Interviewer: What is the target, and where does the binder sit?

Designer: It is the ribosomal silencing factor RsfS from Gammaproteobacteria. An 84-residue minibinder is modelled against its sheet, the neighbouring helices and its C-terminal tail. Every structure and outcome here is a computational prediction, not a laboratory measurement.

Interviewer: The target sequence is: MNSEQLLELVTTALEDIKAQNIRTIDVRGKTTLADYMVIASGTSGRHVQSAAESVALEAKKAGIQPLGVEGQESQEWVLVDLNDVIVHVMLPETRDFYNLEKLWLAEEAADTEKAAPEDPSLERVRRLRG

The starting binder is: GLRIPKYFVRTFEEDGRSKARFFIYLGREDGEVEEAILAEISDEEDIEEIMRLLEAYANAPPEEKDRLLEELLEAIEEAEERSR

Co-folded model of the target and the binder:
Amino acid sequence: MNSEQLLELVTTALEDIKAQNIRTIDVRGKTTLADYMVIASGTSGRHVQSAAESVALEAKKAGIQPLGVEGQESQEWVLVDLNDVIVHVMLPETRDFYNLEKLWLAEEAADTEKAAPEDPSLERVRRLRG
Amino acid sequence: GLRIPKYFVRTFEEDGRSKARFFIYLGREDGEVEEAILAEISDEEDIEEIMRLLEAYANAPPEEKDRLLEELLEAIEEAEERSR
Repeated sequence: MNSEQLLELVTTALEDIKAQNIRTIDVRGKTTLADYMVIASGTSGRHVQSAAESVALEAKKAGIQPLGVEGQESQEWVLVDLNDVIVHVMLPETRDFYNLEKLWLAEEAADTEKAAPEDPSLERVRRLRG
Repeated sequence: GLRIPKYFVRTFEEDGRSKARFFIYLGREDGEVEEAILAEISDEEDIEEIMRLLEAYANAPPEEKDRLLEELLEAIEEAEERSR
């Protein structure tokens, strides 16, 4: 299964469990550890947890070894690591506060004009250490 | 200074070797995330050190957090070089 097929499997699972505001971000130019980030909202802590579990279960059914559901103790923000696709499920207020979309989209918007000499490490998405 | 509002760690074995993928988000206190560190580490001693530093950071009083964060970032950088 290629990463585009995995992405579709993930987004379908999220739609089926009624996750909200599903956003896909191409991160292939920002890290080598994944191709896509998927960010979605759950309407409650229980819904956040259930959506993350549904994604992991559907991946497992398709023969993708699930890497576990990270952050299960927090019902505000759960991560599912599927290697090529990394899924974040969050409460809306947590998602708005931390604003992951801005972080992961910023270099996508900037890579057309400037080599961004601020951070020589192209393997990690971070600013220069202070 | 920067703080770690959230991190995730996935540990696994591949061909009998311990490996870990770290997802570390950084931002200013009471602010949005400004940086992310995604790292895959394949040296068991490095994995243990990074996890120790994460726990020490989480339990530390505010005046210790800047120093521990710097130590953590250095440990990850060295571990990434060895995992290349």

Each design edits the best binder so far, the template. What comes of G31R in a loop, L38Q in strand 3 and E74Y in helix 2?

Designer: Together they are expected to hurt greatly. In the template, L38 rests against target W104, G31 grazes target F97 and Y98, and E74 has no stable partner. The variant cannot be placed reliably, so its contacts are unknown and no single edit can be blamed.

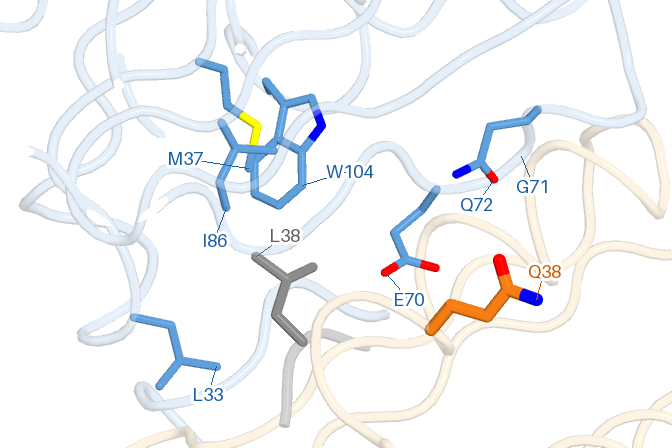
L38Q overlaid on the template's pose near target I86 and W104, with the old side chain gray, the new one orange and target residues blue. Each close-up shows one of several predicted models, with close polar atoms joined by dashes; the discussion ignores those that don't recur across predictions.

Interviewer: What about F23M in strand 2, I37L in strand 3 and I76H in helix 2?

Designer: This design is predicted to impair binding. F23 covers target L79, D81 and I86, and methionine trades D81 for target L33. Position 37 loses target R126, while 76 stays out of contact. A flat ring may cover the sheet better, but that edit is not isolated.

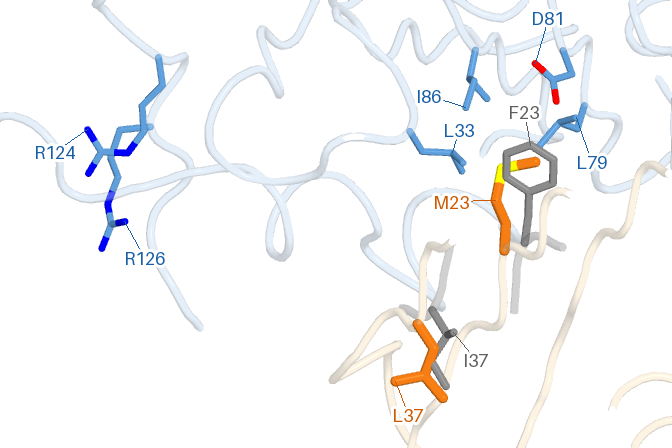
F23M and I37L with target L79, D81, I86 and R126.

Interviewer: And L38K and E40T in strand 3, with E74A?

Designer: They are expected to reduce affinity sharply. Lysine leaves target W104 to hydrogen-bond with the backbone of target T32 and L33. T40 loses a faint touch on target L33, and A74 reaches target R124. The binder shifts, and its R21 loses hydrogen bonds to the target backbone. Putting a charge at a hydrophobic contact is one plausible cause.

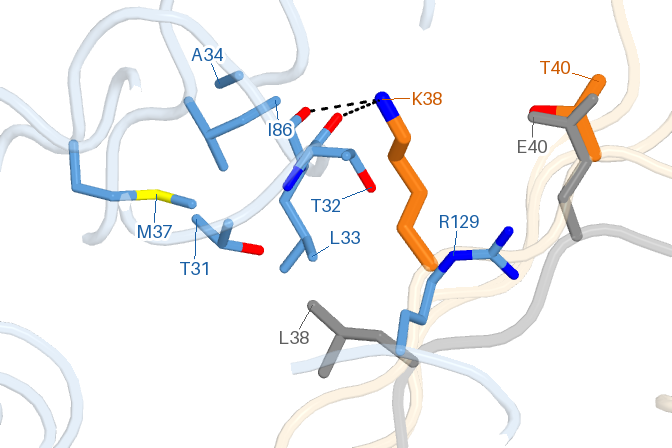
L38K and E40T near target T32 and L33.

Interviewer: How does I37P fare alone?

Designer: It is expected to hurt. The contact with target R126 goes, the pose moves, and binder Y25 and A36 both lose target W104. Proline lacks a backbone NH and may distort the strand that faces this tryptophan.

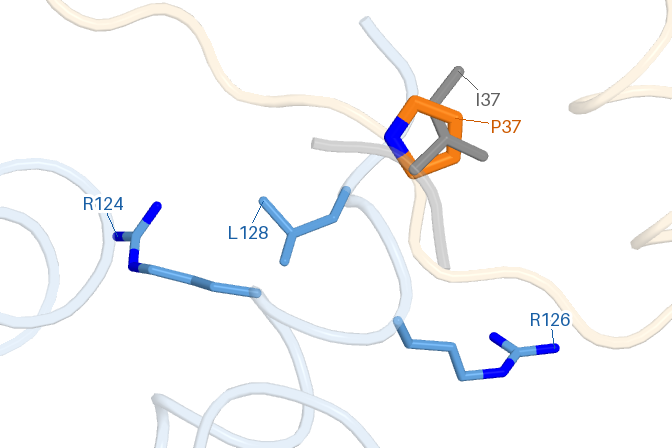
I37P beside target R124, R126 and L128.

Interviewer: What does E32M do, in the loop before strand 3?

Designer: Predicted binding is about unchanged, so the template stays. Glutamate lies against target Y98 and N99, hydrogen-bonds to N99 and forms a salt bridge with target K102. In a shifted pose, methionine keeps the packing and adds target R127, suggesting those polar bonds are dispensable.

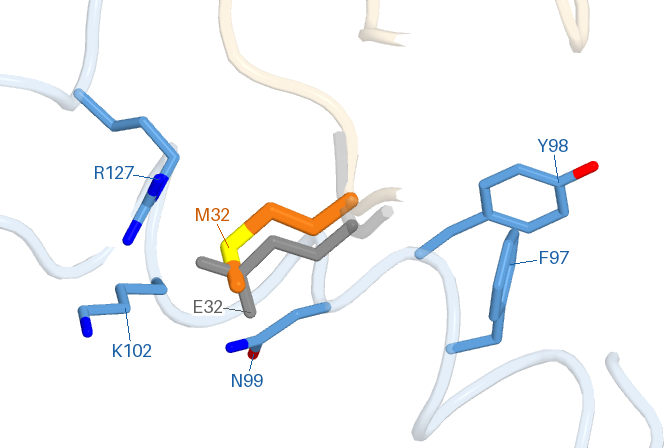
E32M with target Y98, N99, K102 and R127.

Interviewer: And a smaller residue there, E32S?

Designer: It is expected to make little difference. Serine gives up the salt bridge but stays against target Y98 and N99, and its backbone bonds to that of target F97 as the binder moves. A long side chain seems unnecessary here.

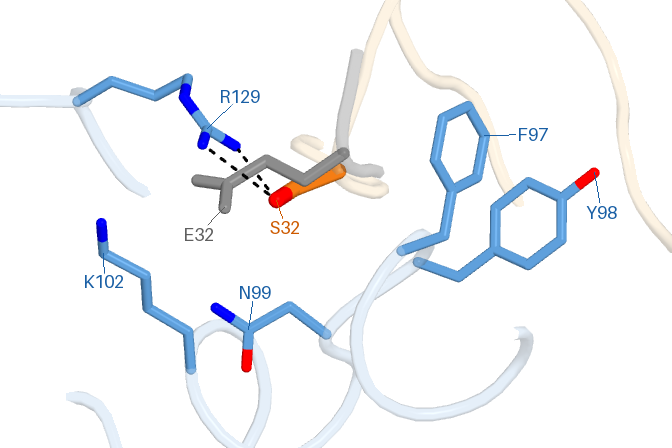
E32S with target F97, Y98, N99 and K102.

Interviewer: What about E70D in the binder's helix 2?

Designer: Affinity is expected to stay about level. The shorter acid loses the salt bridge to target R129 and only brushes target S121 and R124. That link to the tail probably contributes little.

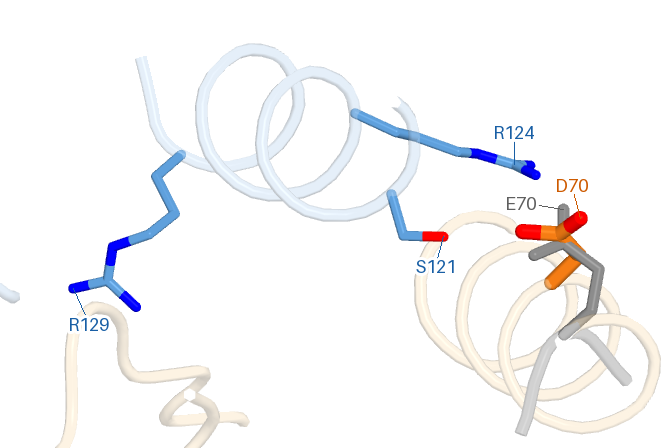
Binder E70D near target S121, R124 and R129.

Interviewer: Suppose F8Y in strand 1 comes with E34Q and L38R in strand 3?

Designer: That is predicted to impair binding severely. F8 lies on target E70, W77 and L79; tyrosine loses W77, adds target G68 and hydrogen-bonds to target D81. Position 34 stays marginal. R38 abandons target W104 and pairs with D81, while binder R21 loses its own salt bridge there. The arginines may compete, though the edits cannot be separated here.

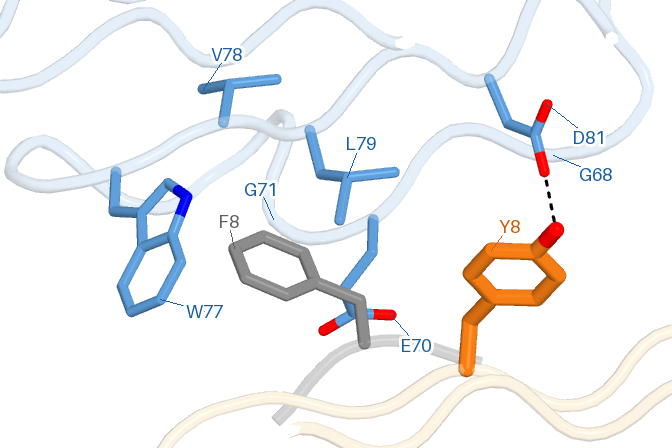
F8Y among target E70, W77, L79 and D81.

Interviewer: How about K6Y in strand 1, R21Y in strand 2 and E70D?

Designer: The combination is expected to reduce affinity. K6 touches target W77, whereas Y6 spreads over target E70, W77 and L79 and bonds to their backbone. But Y21 loses arginine's salt bridge to target D81 and its bonds to the backbone of target L33 and N83. D70 has no steady partner. Since E70D alone is neutral, losing R21's network is a reasonable suspect.

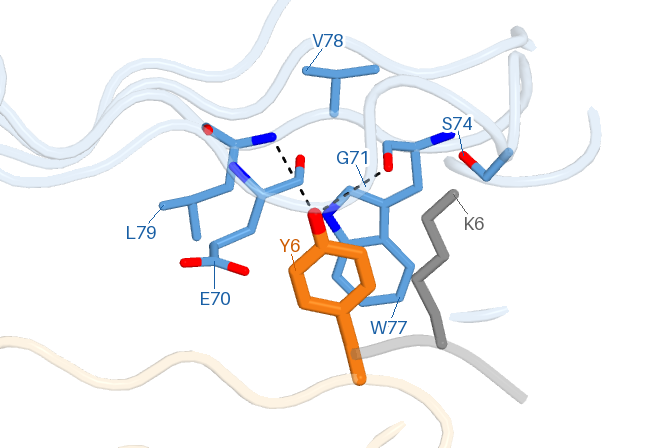
K6Y beside target E70, W77 and L79.

Interviewer: And K6Q by itself?

Designer: It is expected neither to help nor to hurt. Glutamine keeps target W77, bonds to its backbone and reaches target L79. The pose shifts, however, and binder F8 loses W77, so gains and losses may cancel.

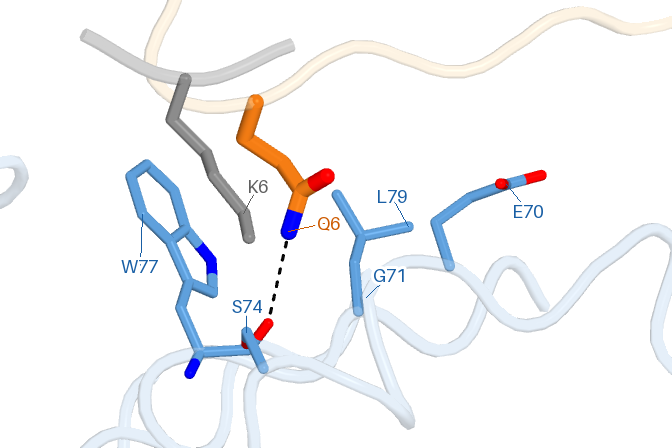
K6Q beside target W77 and L79.

Interviewer: What follows from A36D in strand 3, with E74D and E80D in helix 2?

Designer: They are expected to hurt badly. Position 36 loses target W104, position 80 loses its salt bridge to target R124, and 74 still has no partner. Aspartate is costly to bury and probably suits the tryptophan poorly, although the other edits may share responsibility.

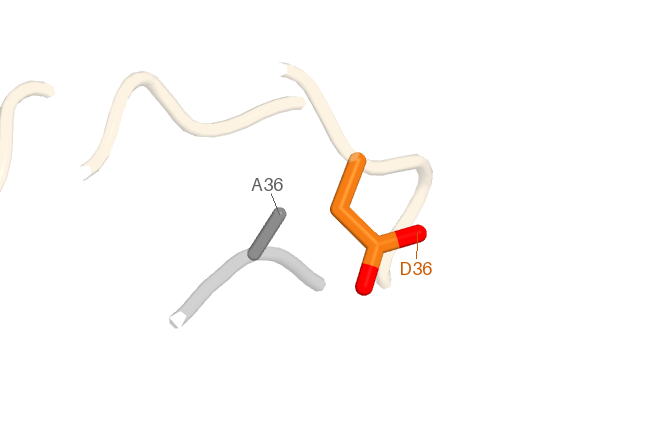
A36D, with the old binder overlaid on the new pose and no target residue near enough to draw.

Interviewer: Back in the loop, what does E32W do?

Designer: It is predicted to impair binding. Glutamate's packing and polar bonds give way to glancing contact with target F97, Y98 and N99. The binder shifts, and its Y25 loses a hydrogen bond to target W104. As methionine and serine are tolerated, the ring may simply be too bulky.

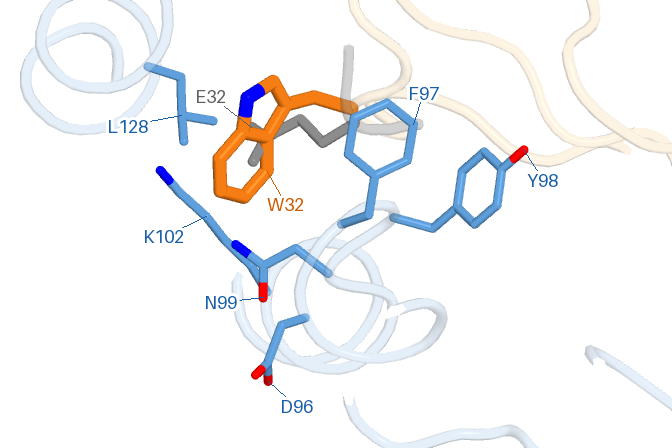
E32W near target F97, Y98 and N99.

Interviewer: And E34F in strand 3?

Designer: It is expected to reduce affinity greatly. Glutamate only skims target L103, while phenylalanine settles against target L122 in an altered pose. The contacts do not explain so large a penalty.

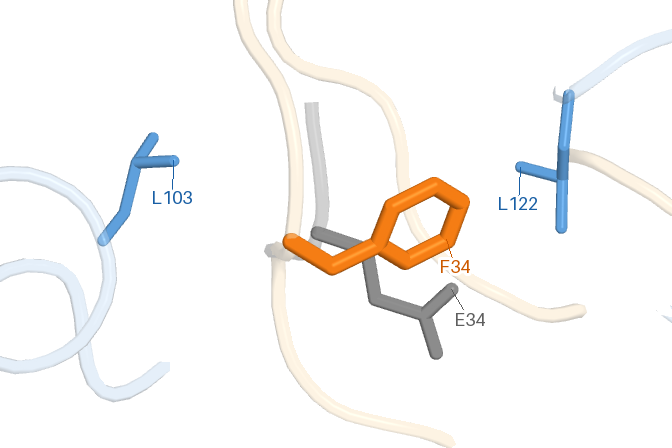
E34F with target L103 and L122, the old binder overlaid on the new pose.

Interviewer: What happens with L38R alone?

Designer: This edit is predicted to impair binding severely. Arginine exchanges target W104 for target L33, and binder R21 loses its bonds to the backbone of target L33 and N83. Position 38 is now isolated, and the designs carrying glutamine or lysine there agree: the site appears to need a hydrophobic side chain.

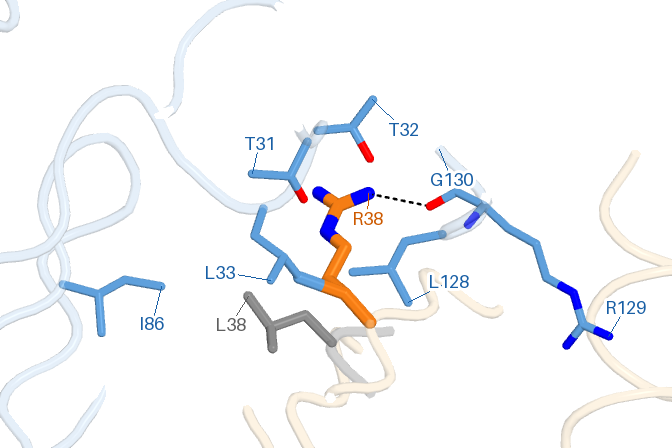
L38R near target T31, L33 and I86.

Interviewer: What about E80Y in helix 2?

Designer: Predicted affinity is much the same. The salt bridge with target R124 is replaced by packing against target S121 and L122, apparently an even trade along the tail.

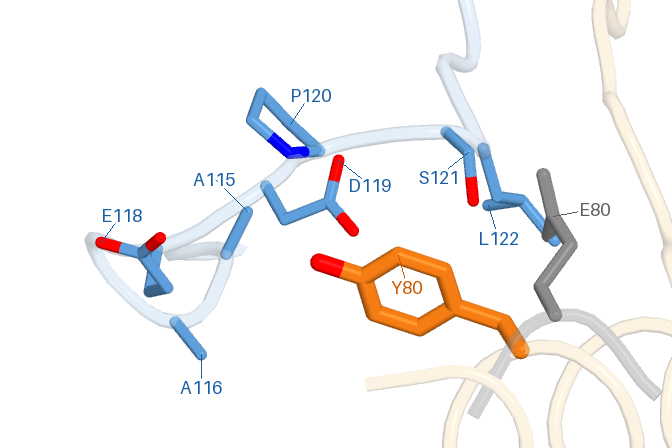
E80Y beside target P120, S121 and L122.

Interviewer: How does E32P fare?

Designer: It is predicted to improve binding, and this design becomes the template. Proline keeps target Y98 while giving up target N99 and K102, and binder L2 gains target S121 and L122. Since methionine and serine also remove the charge without benefit, proline's rigidity may be what counts, holding the loop in a suitable shape.

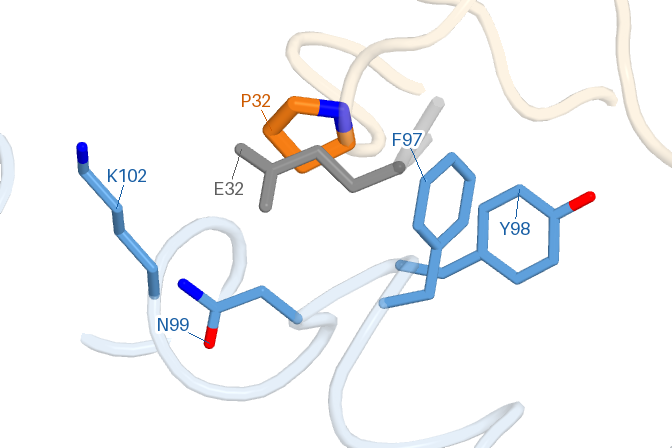
E32P with target Y98, N99 and K102.

Interviewer: On that template, what does S18R in strand 2 do?

Designer: It is expected to hurt. Neither serine nor arginine holds a target contact. Elsewhere, binder L2 loses its packing on the tail and binder R10 its bond to target N83, but nothing local explains the result.

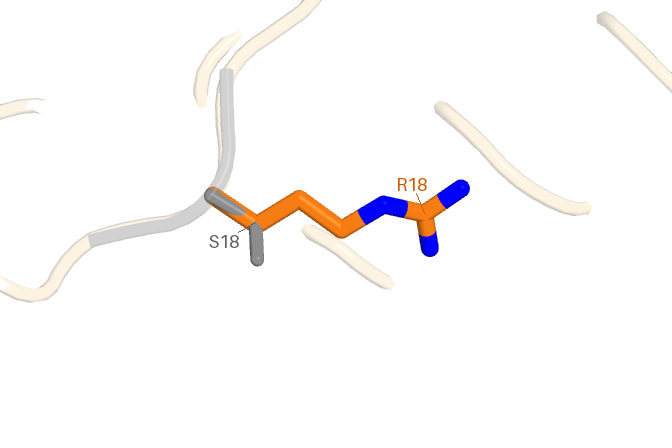
S18R, with no target residue close enough to show.

Interviewer: And L2I, in the N-terminal loop?

Designer: That is expected to reduce affinity. Isoleucine keeps target S121 and L122, but leucine's backbone hydrogen bond to target D119 becomes simple packing, and binder F8 loses target W77. Branching close to the backbone may alter how this segment lies.

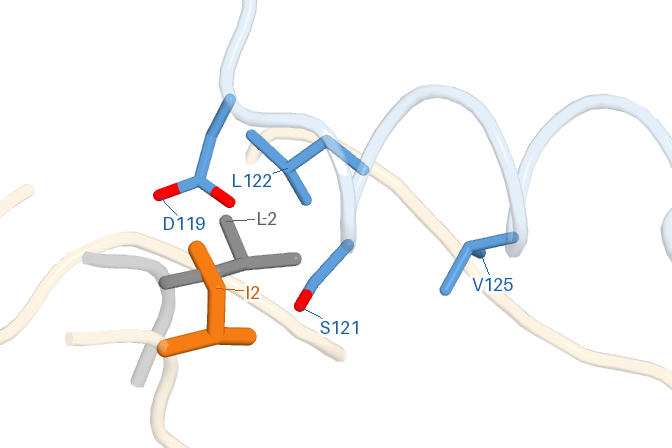
L2I beside target D119, S121 and L122.

Interviewer: What about R10I and T11S in strand 1, with V33I in the loop?

Designer: Together they are expected to enhance affinity, and all three enter the template. I10 gives up arginine's salt bridge to target D81 and bond to target N83, but stays on the sheet and adds target L79. S11 grazes target L67, where threonine had no stable contact. I33 keeps the backbone bond to target Y98 but loses target L100. In the shifted pose, binder F12 and R21 reach target L67. A hydrophobic residue at 10 may suit these leucines, though no edit can take the credit alone.

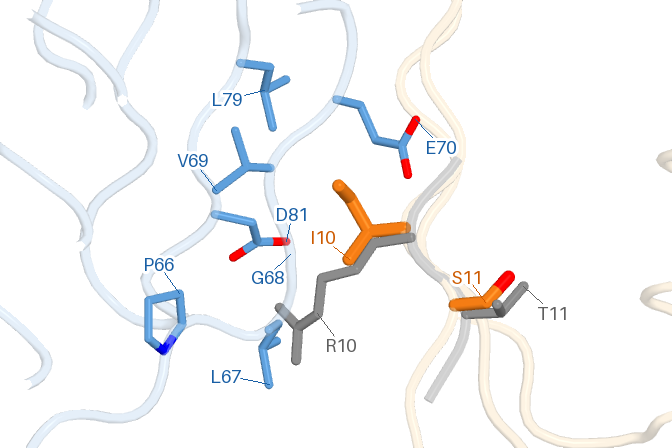
R10I and T11S with target L67, G68, L79 and D81.

Interviewer: Which design is best overall?

Designer: That one, carrying R10I, T11S, E32P and V33I. It is predicted to bind far better than the starting binder.

Its sequence is: GLRIPKYFVISFEEDGRSKARFFIYLGREDGPIEEAILAEISDEEDIEEIMRLLEAYANAPPEEKDRLLEELLEAIEEAEERSR

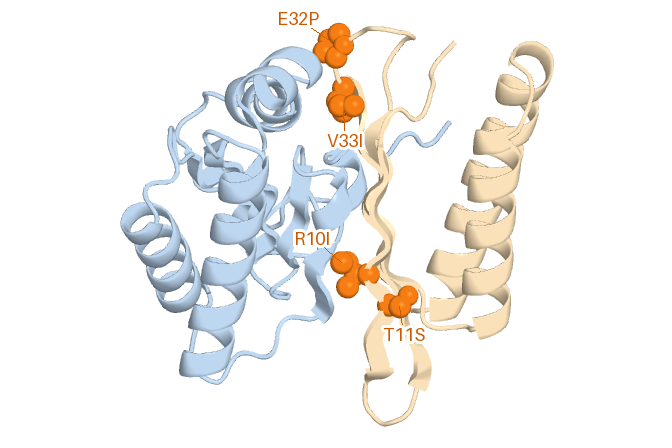
The final complex, with the target pale blue, the binder pale orange and side chains that differ from the start as orange spheres.

Interviewer: So what does this target want from a binder?

Designer: The predictions favor a hydrophobic and aromatic face against its sheet. Binder F8, I10, F12 and F23 together cover target L67, W77, L79 and I86, and binder Y25 hydrogen-bonds to target H88. Arginine at binder position 21 supplies the polar anchor, linking target D81 with the backbone of target L33 and N83.

Against target W104, they favor nonpolar side chains, alanine at binder position 36 and especially leucine at 38. Beside target Y98, they favor proline at binder position 32, with the backbone of 33 making a hydrogen bond.

They disfavor polar or charged residues at binder position 38, proline at 37, tryptophan at 32 and phenylalanine at 34, and even edits away from the core, such as S18R and L2I, can carry a cost. The salt bridges from helix 2 to the target's tail appear replaceable.